An exposed strand that mixes greasy side chains with acidic ones poses a double problem: a binder must cover the hydrocarbon while leaving the carboxylates and backbone groups with partners, or with water. The target here, a DUF4384 domain-containing protein from Flavobacterium, presents such a site to a 63-residue minibinder.

Target sequence: MKIKGLLAITALFAMSVANAQQQTYINQSGGLGYMYTKKAESQPATGSQYYIESFNAAKIDDSKEITLVRYNANSDEMELKIHEEIVVLEPKDNMLIKLVNKKANYTFVQYLNKDNVASQNYLVLISDNSNLRIFKRERIKFIPEEEAKGGYDKYKPARYKKQSPEYYIQLDNGSIVYMPTSRKKIMKLIPGKGKEIKAFMKENRIKTSRDKDLNKLGNFMSTLL

Starting binder sequence: ENIQIIHVIVRYRGEDRPFSVLRLGDGYRPIRKPGDREQPELNRSLSPDDVRRVKAAAREAAA

Backbone model:
């Protein structure tokens, strides 16, 4: 039993190592191109694929079991660490992942992005009311290295760059849609309640780029529905 | 323990292929290795039927 189980695990590790080897070789193939062109110094990518670098304890949906999770904002994948092995969880619509230390709650949901295109990604729950939810989309983009145009001073190594956050809102049982950032548009989100929303945002100095402020705003707006 | 990784071989698109499943208490959830990709013509999400078959195989293997 252990020997057969070990062989199966070894085969999966070998395939994973071969996959990682192929990815490394592809990067080295780009490096081989550099070798033939005698390019300027090539440096490893900077930055991080993660907003939260550490693995943190979490509960998935209604499971009582605690696992270690880490959100990869570059690949839009939830990584799990199980017995020192890192794996990727296959997502399910409306799946909820709640960090035990409450650093974040993630949900995998269908939504309309800011271009009104149907999408499905992990979003961070910012405000969670039965009749109103606000979400945050965290993204990290890989930016390839840039060669100097005739001068070494302009070489730029590859990097992972945090993108500006996008916020999304769901009212009652409606679709999750892009949350506007302007006060005027936010006032129109609940018909007939624009004055109340304006007054709240002014009194509380709400900044639509701050998670804590949007939490307060969402919780207030839920009382108007 | 109630948390374990179960490896199964399931027929997928006419070929026997390995899959990994996380047992999480009473639930079974598909997992994959980081960077694991199917061939370009197979570069699609698993269908619900595929997921059901993989979960069923894992449940049998754990029994």
């Amino acid at each position: 039993m252990k020997i057969k189980g070990l062989l199966a695990i070894t085969a999966l590790f070998a395939m994973s190592v071969a996959n990682a080897q192929q990815q490394t070789y592809i990067n080295q193939s780009g490096g081989l191109g550099y070798m033939y062109t005698k390019k300027a110094e090539s440096q490893p990518a900077t930055g991080s694929q993660y907003y939260i670098e550490s693995f943190n304890a979490a509960k998935i949906d209604d499971s009582k079991e605690i696992t270690l999770v880490r959100y990869n904002a570059n690949s839009d994948e939830m990584e799990l660490k199980i017995h020192e092995e890192i794996v990727v969880l296959e997502p399910k619509d409306n799946m909820l992942i709640k960090l035990v230390n409450k650093k974040a709650n993630y949900t995998f949901v269908q939504y309309l992005n800011k271009d009104n295109v149907a999408s499905q990604n992990y979003l961070v729950l910012i405000s969670d009311n039965s009749n109103l939810r606000i979400f945050k989309r965290e993204r990290i983009k890989f930016i390839p290295e840039e060669e100097a145009k005739g001068g070494y001073d302009k070489y730029k190594p590859a990097r992972y760059k945090k993108q500006s956050p996008e916020y999304y809102i769901q009212l009652d049982n409606g679709s999750i849609v892009y949350m506007p950032t302007s006060r005027k548009k936010i006032m129109k989100l609940i018909p007939g309640k624009g004055k109340e929303i304006k007054a709240f945002m002014k009194e509380n100095r709400i900044k639509t780029s701050r998670d804590k402020d949007l939490n307060k705003l969402g919780n207030f707006m839920s009382t108007l529905l | 323990e109630n948390i374990q990784i179960i490896h199964v071989i399931v027929r997928y698109r006419g070929e026997d292929r390995p899959f990994s499943v996380l047992r999480l208490g009473d639930g079974y959830r598909p997992i994959r290795k980081p960077g694991d990709r199917e061939q370009p013509e197979l570069n699609r999400s698993l269908s619900p039927d595929d997921v059901r078959r993989v979960k069923a195989a894992a449940r049998e293997a754990a029994a």

All structures and outcomes are computed rather than measured, with each effect judged by comparing how predicted interfaces score.

In the starting design, the binder's third strand pairs with the target through backbone hydrogen bonds, P30 to target E90 and R32 to target V88. R32 also forms salt bridges with target E77 and E90, and R29 forms one with target D61. Binder I31 and P34 cover the target's hydrophobic stretch from I86 to L89, while binder I3, I5 and L22 gather around target I82.

The first mutant combines R32->Q, P34->E and G35->A, and it ranks far lower than the start. No reliable placement on the target emerges. Glutamine removes the charge that paired with target E77 and E90, and glutamate puts an acid where proline lay against target I86, V87 and V88. Either could be costly, but their effects cannot be separated.

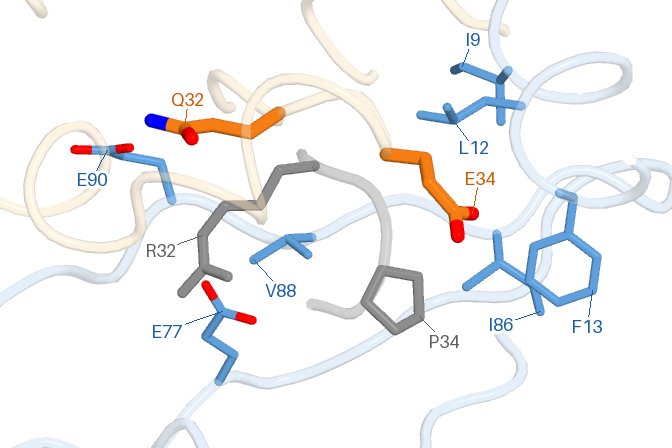
R32->Q and P34->E, with old side chains in gray, new ones in orange and target residues, including E77, I86, V88 and E90, in blue. These views use one predicted model apiece and draw its polar contacts as dashes; some don't hold up in repeat predictions, and the text doesn't count them.

R32->N alone is expected to reduce affinity greatly. The binding geometry again becomes uncertain, and this time a single mutation is responsible. Asparagine still offers a backbone to target V88, so the likely loss is arginine's charge and reach toward the glutamates.

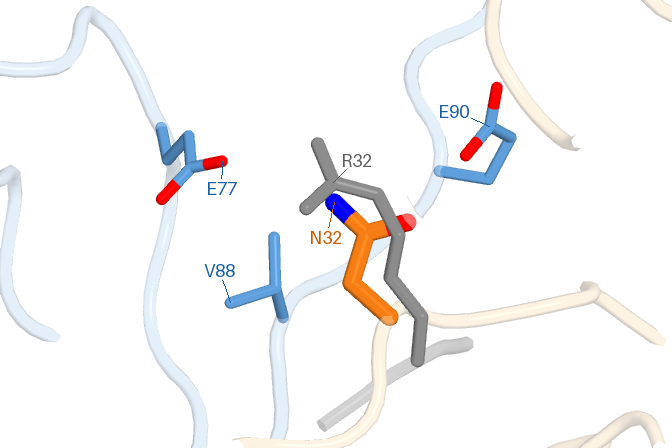
R32->N, overlaid on the earlier pose, with target E77, V88 and E90.

Pairing P18->V with R32->T gives a much poorer predicted binder. Binder P18, in the second strand, has no consistent target contact, so suspicion falls on the short, neutral threonine. Threonine suits a strand but cannot make salt bridges. The mutant's pose is too uncertain to inspect.

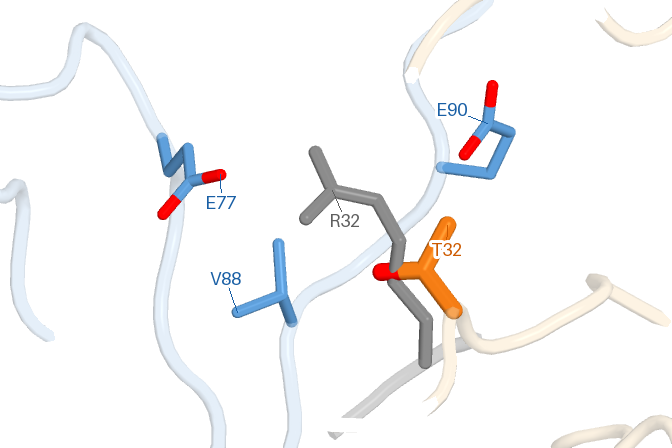
R32->T, overlaid on the earlier pose, beside target E77, V88 and E90.

The mutant with S20->I, L24->K and R29->K scores far below the start. It has no dependable pose, even with R32 intact. Binder L24 originally rests against target I60, S63 and E65, and lysine may cover that patch poorly despite the nearby acid. The mutations at positions 20 and 29 could also contribute.

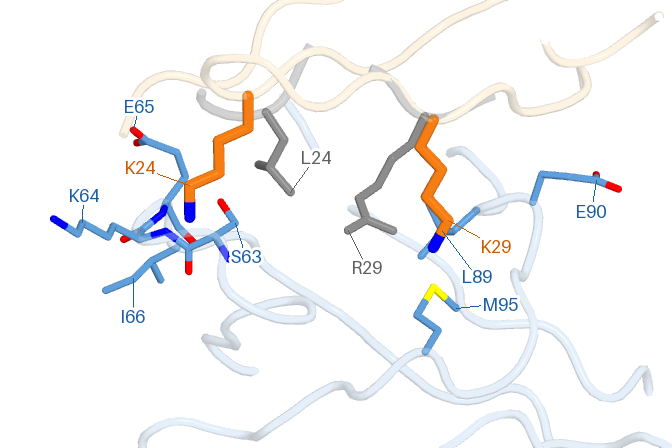
L24->K and R29->K on the earlier pose, with target residues including S63, E65, L89 and M95.

With L24->K, R29->Q and R32->E, the modelled interface deteriorates sharply. The chains find no convincing arrangement. Both salt-bridging arginines are gone, and a glutamate at position 32 would presumably be repelled by target E77 and E90.

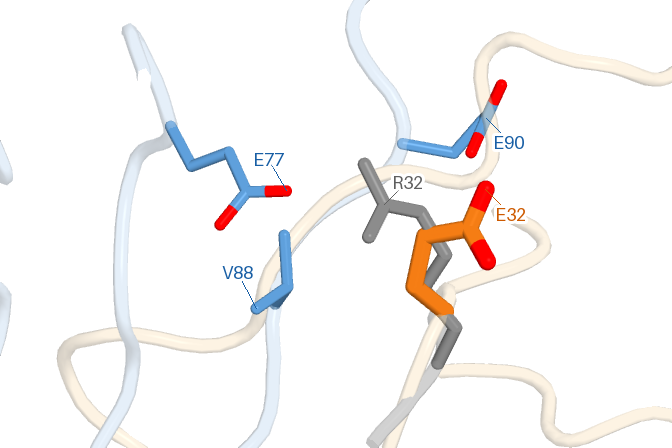
R32->E on the earlier pose, with target E77, V88 and E90.

P30->I, I31->F and D36->E together also rank far lower. Binder I31 had fitted against target V87, V88 and L89, and an aromatic ring might crowd the paired strands. Isoleucine at position 30 might disturb the pairing too. Without a trustworthy pose, the cause stays open.

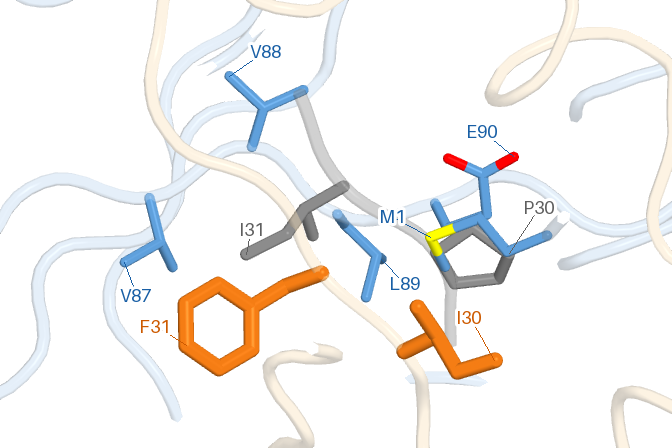
P30->I and I31->F, with target residues including V87, V88, L89 and E90.

G27->E with R37->E is expected to enhance affinity. E27, in the third strand, only grazes target S63, and position 37, in the first helix, has no stable target contact before or after. The binder shifts, however, bringing its I5 against target E85 and its N43 against target E90. The benefit may therefore be indirect, since the mutated residues' own contacts do not explain it. Both mutations are carried forward.

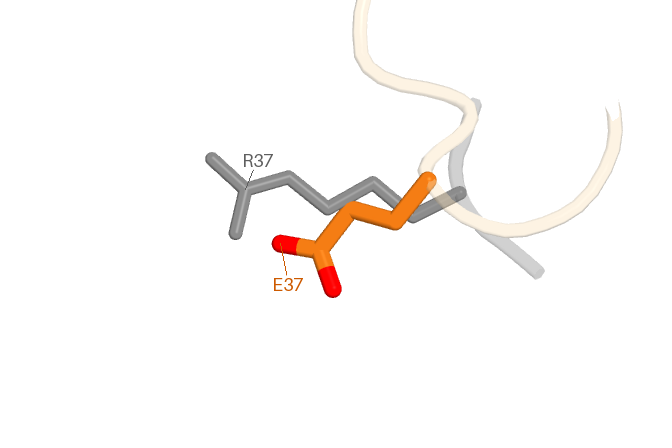
R37->E, with no target residue near enough to be drawn.

Adding N2->T and R32->K yields a mutant that scores far below the best design so far. T2 keeps a hydrogen bond to target E65 but loses the packing there. K32 holds on to target V88 and E77 but drops the salt bridge to E90, and the recently gained contacts of binder I5 and N43 vanish. Positive charge alone seems insufficient: arginine's broad guanidinium group can span neighbouring carboxylates more readily than lysine's amine. T2 may share the blame.

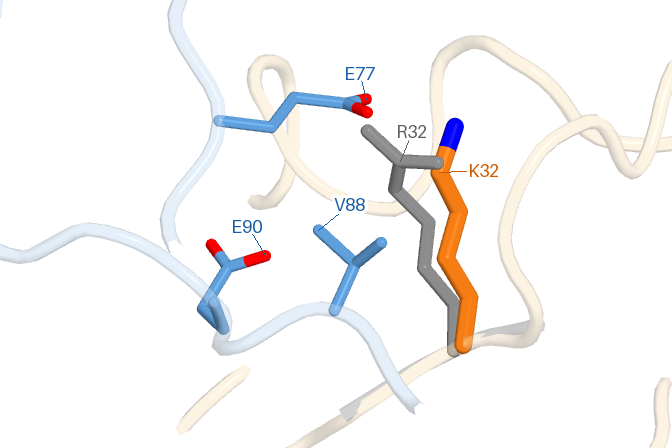
R32->K beside target E77, V88 and E90.

E1->H and N2->Y, at the binder's N terminus, make a poorer predicted binder. Position 1 loses a faint contact with target H83, and tyrosine merely brushes target E65, to which asparagine had hydrogen bonded. The pose moves, with binder L24 reaching target T67 and binder I5 leaving target E85. Which change matters most is unclear.

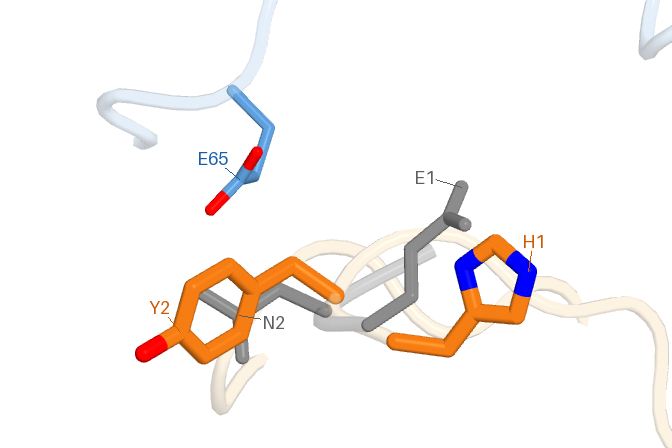
E1->H and N2->Y near target E65, with the old binder overlaid on the new pose.

The combination of E1->M and K33->P ranks lower as well. M1 makes no lasting contact, and loop position 33 only skims target V88 in either form. Elsewhere, binder P34 comes off target V88 and binder N43 off target E90. Proline's restricted backbone may reshape the loop that follows the paired strand.

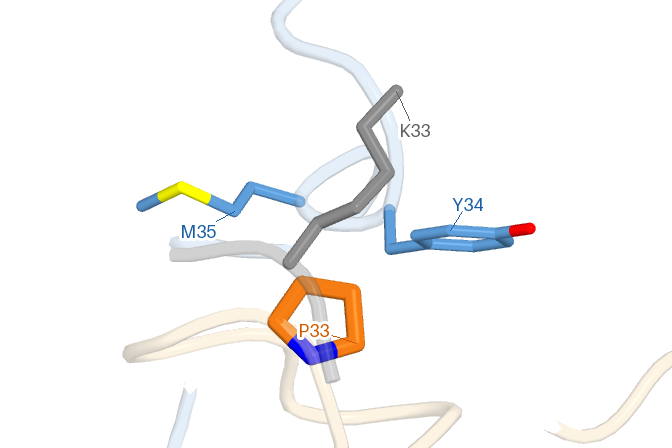
K33->P with target Y34 and M35, the old binder overlaid on the new pose.

With P30->L alone, the modelled interface improves greatly. Leucine makes the same backbone hydrogen bond and packing contact with target E90 as proline did, so the contacts do not account for the gain. One plausible reason is that leucine, with its freer backbone and an amide hydrogen, allows a more regular strand. L30 joins the best design so far.

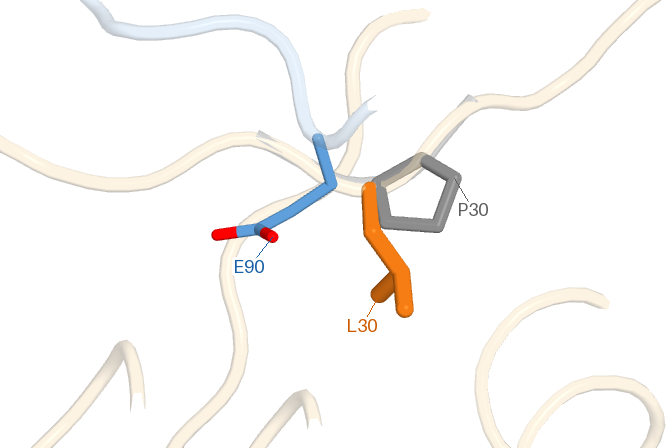
P30->L beside target E90.

N43->D is expected to reduce affinity substantially. From the first helix, asparagine hydrogen bonds to target E90 and lies against it, whereas aspartate makes no consistent contact. The two are nearly the same shape, so the probable cause is the exchange of a hydrogen bond donor for a negative charge beside a carboxylate. Binder R29 also loses its packing with target I60.

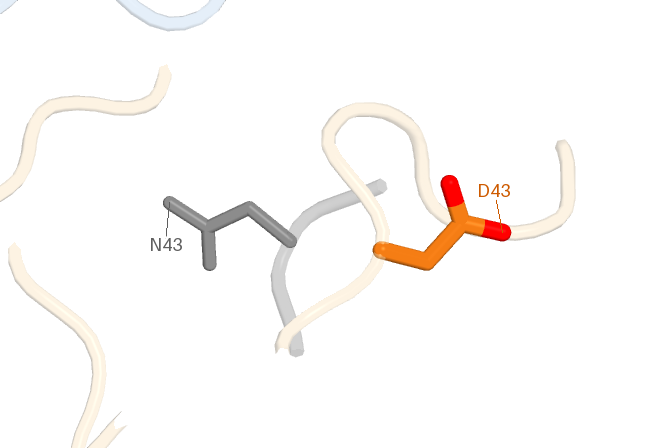
N43->D, with the old binder overlaid on the new pose and no target residue close enough to draw.

The double mutant L24->A, R32->A ranks far lower. A24 still meets target E65 but no longer reaches I60. A32 retains only the backbone hydrogen bond to target V88, and the pose shifts. Strand pairing apparently cannot make up for the missing side chains, though the cost cannot be divided between them.

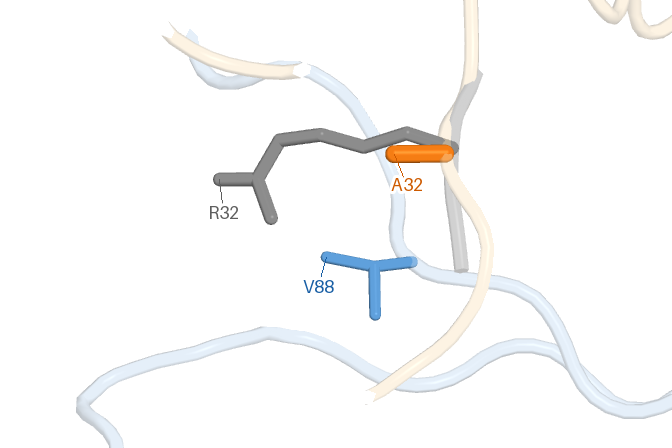
R32->A with target V88, the old binder overlaid on the new pose.

L30->I with P34->I scores below the best design so far. I30 keeps leucine's contacts with target E90, while I34 trades target V88 for E79. Binder R32 also stops packing against target E90. Isoleucine branches close to the backbone, which could alter the local fit at either position.

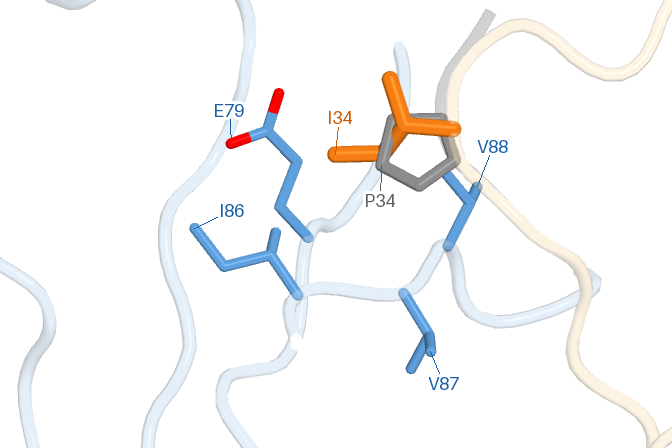
P34->I among target E79, I86, V87 and V88.

N2->P, R29->F and P40->R together give a better predicted binder. F29 gives up the salt bridge to target D61, but stays on target I60 and L89, adds M95, and removes a positive charge from beside target K92. An aromatic ring plausibly suits this hydrophobic patch. R40 lightly approaches target E77 and E90, and P2 has little contact with target E65. Binder L24 gains target T67 and a backbone hydrogen bond to S63, while binder P34 leaves target V87. No single mutation can take the credit, and all three are kept.

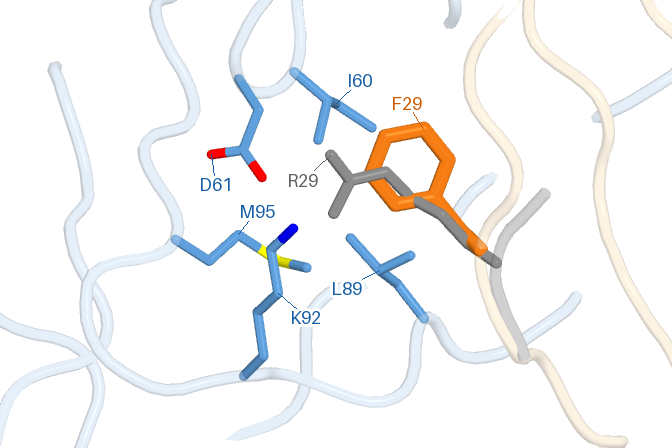
R29->F with target I60, D61, L89, K92 and M95.

On this background, P34->I alone leaves the ranking essentially unchanged. Isoleucine preserves the contacts with target I86 and V88 and adds E79, to no evident benefit, so proline stays. This hints that L30->I caused the earlier decline when the two were combined, although the backgrounds differ.

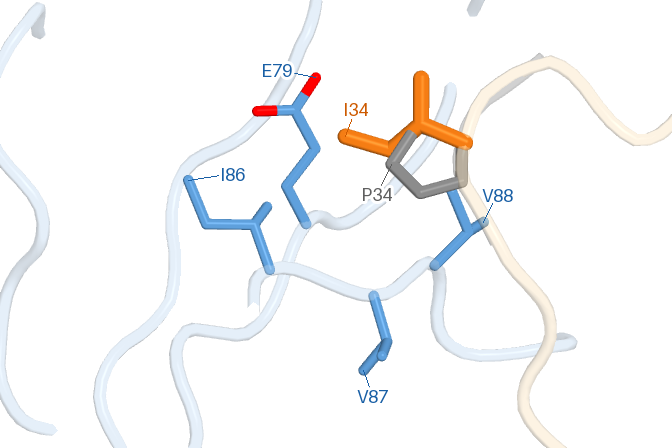
P34->I beside target E79, I86, V87 and V88.

The best design overall carries N2->P, G27->E, R29->F, P30->L, R37->E and P40->R. It ranks far higher than the start, and its interface is predicted with confidence.

Final binder sequence: EPIQIIHVIVRYRGEDRPFSVLRLGDEYFLIRKPGDEEQRELNRSLSPDDVRRVKAAAREAAA

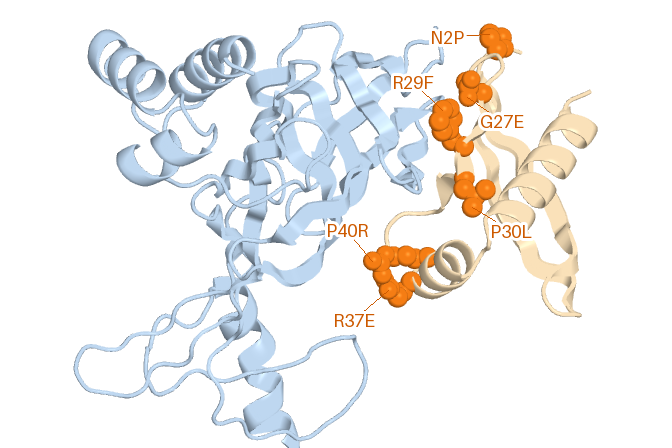
The whole final complex, with the target in pale blue, the binder in pale orange and side chains that differ from the start as orange spheres.

For this target, the predictions favor a binder strand that pairs with the backbone of target V88 and E90, supported by side chains matched to each patch. Arginine is preferred at binder position 32, where it bridges target E77 and E90, and a neutral hydrogen bond donor, asparagine, at position 43. Leucine does better than proline at position 30. The favored hydrophobic cover comes from binder L24 over target I60, binder F29 over target I60, L89 and M95, and binder I31 along target V87 to L89, although these positions were only varied alongside others. Position 34 accepts proline or isoleucine, and binder I3, I5 and L22 remain untested around target I82.

The predictions argue against replacing R32, even with lysine, and against an acid at position 43. Less directly, they disfavor a small or charged residue at 24, an aromatic ring at 31 and proline at 33. Charge is best judged locally: the final binder tolerates its E27 near target D62 and its K55 near target K92, but fares far worse in the modelling when an acid replaces a partner of target E90.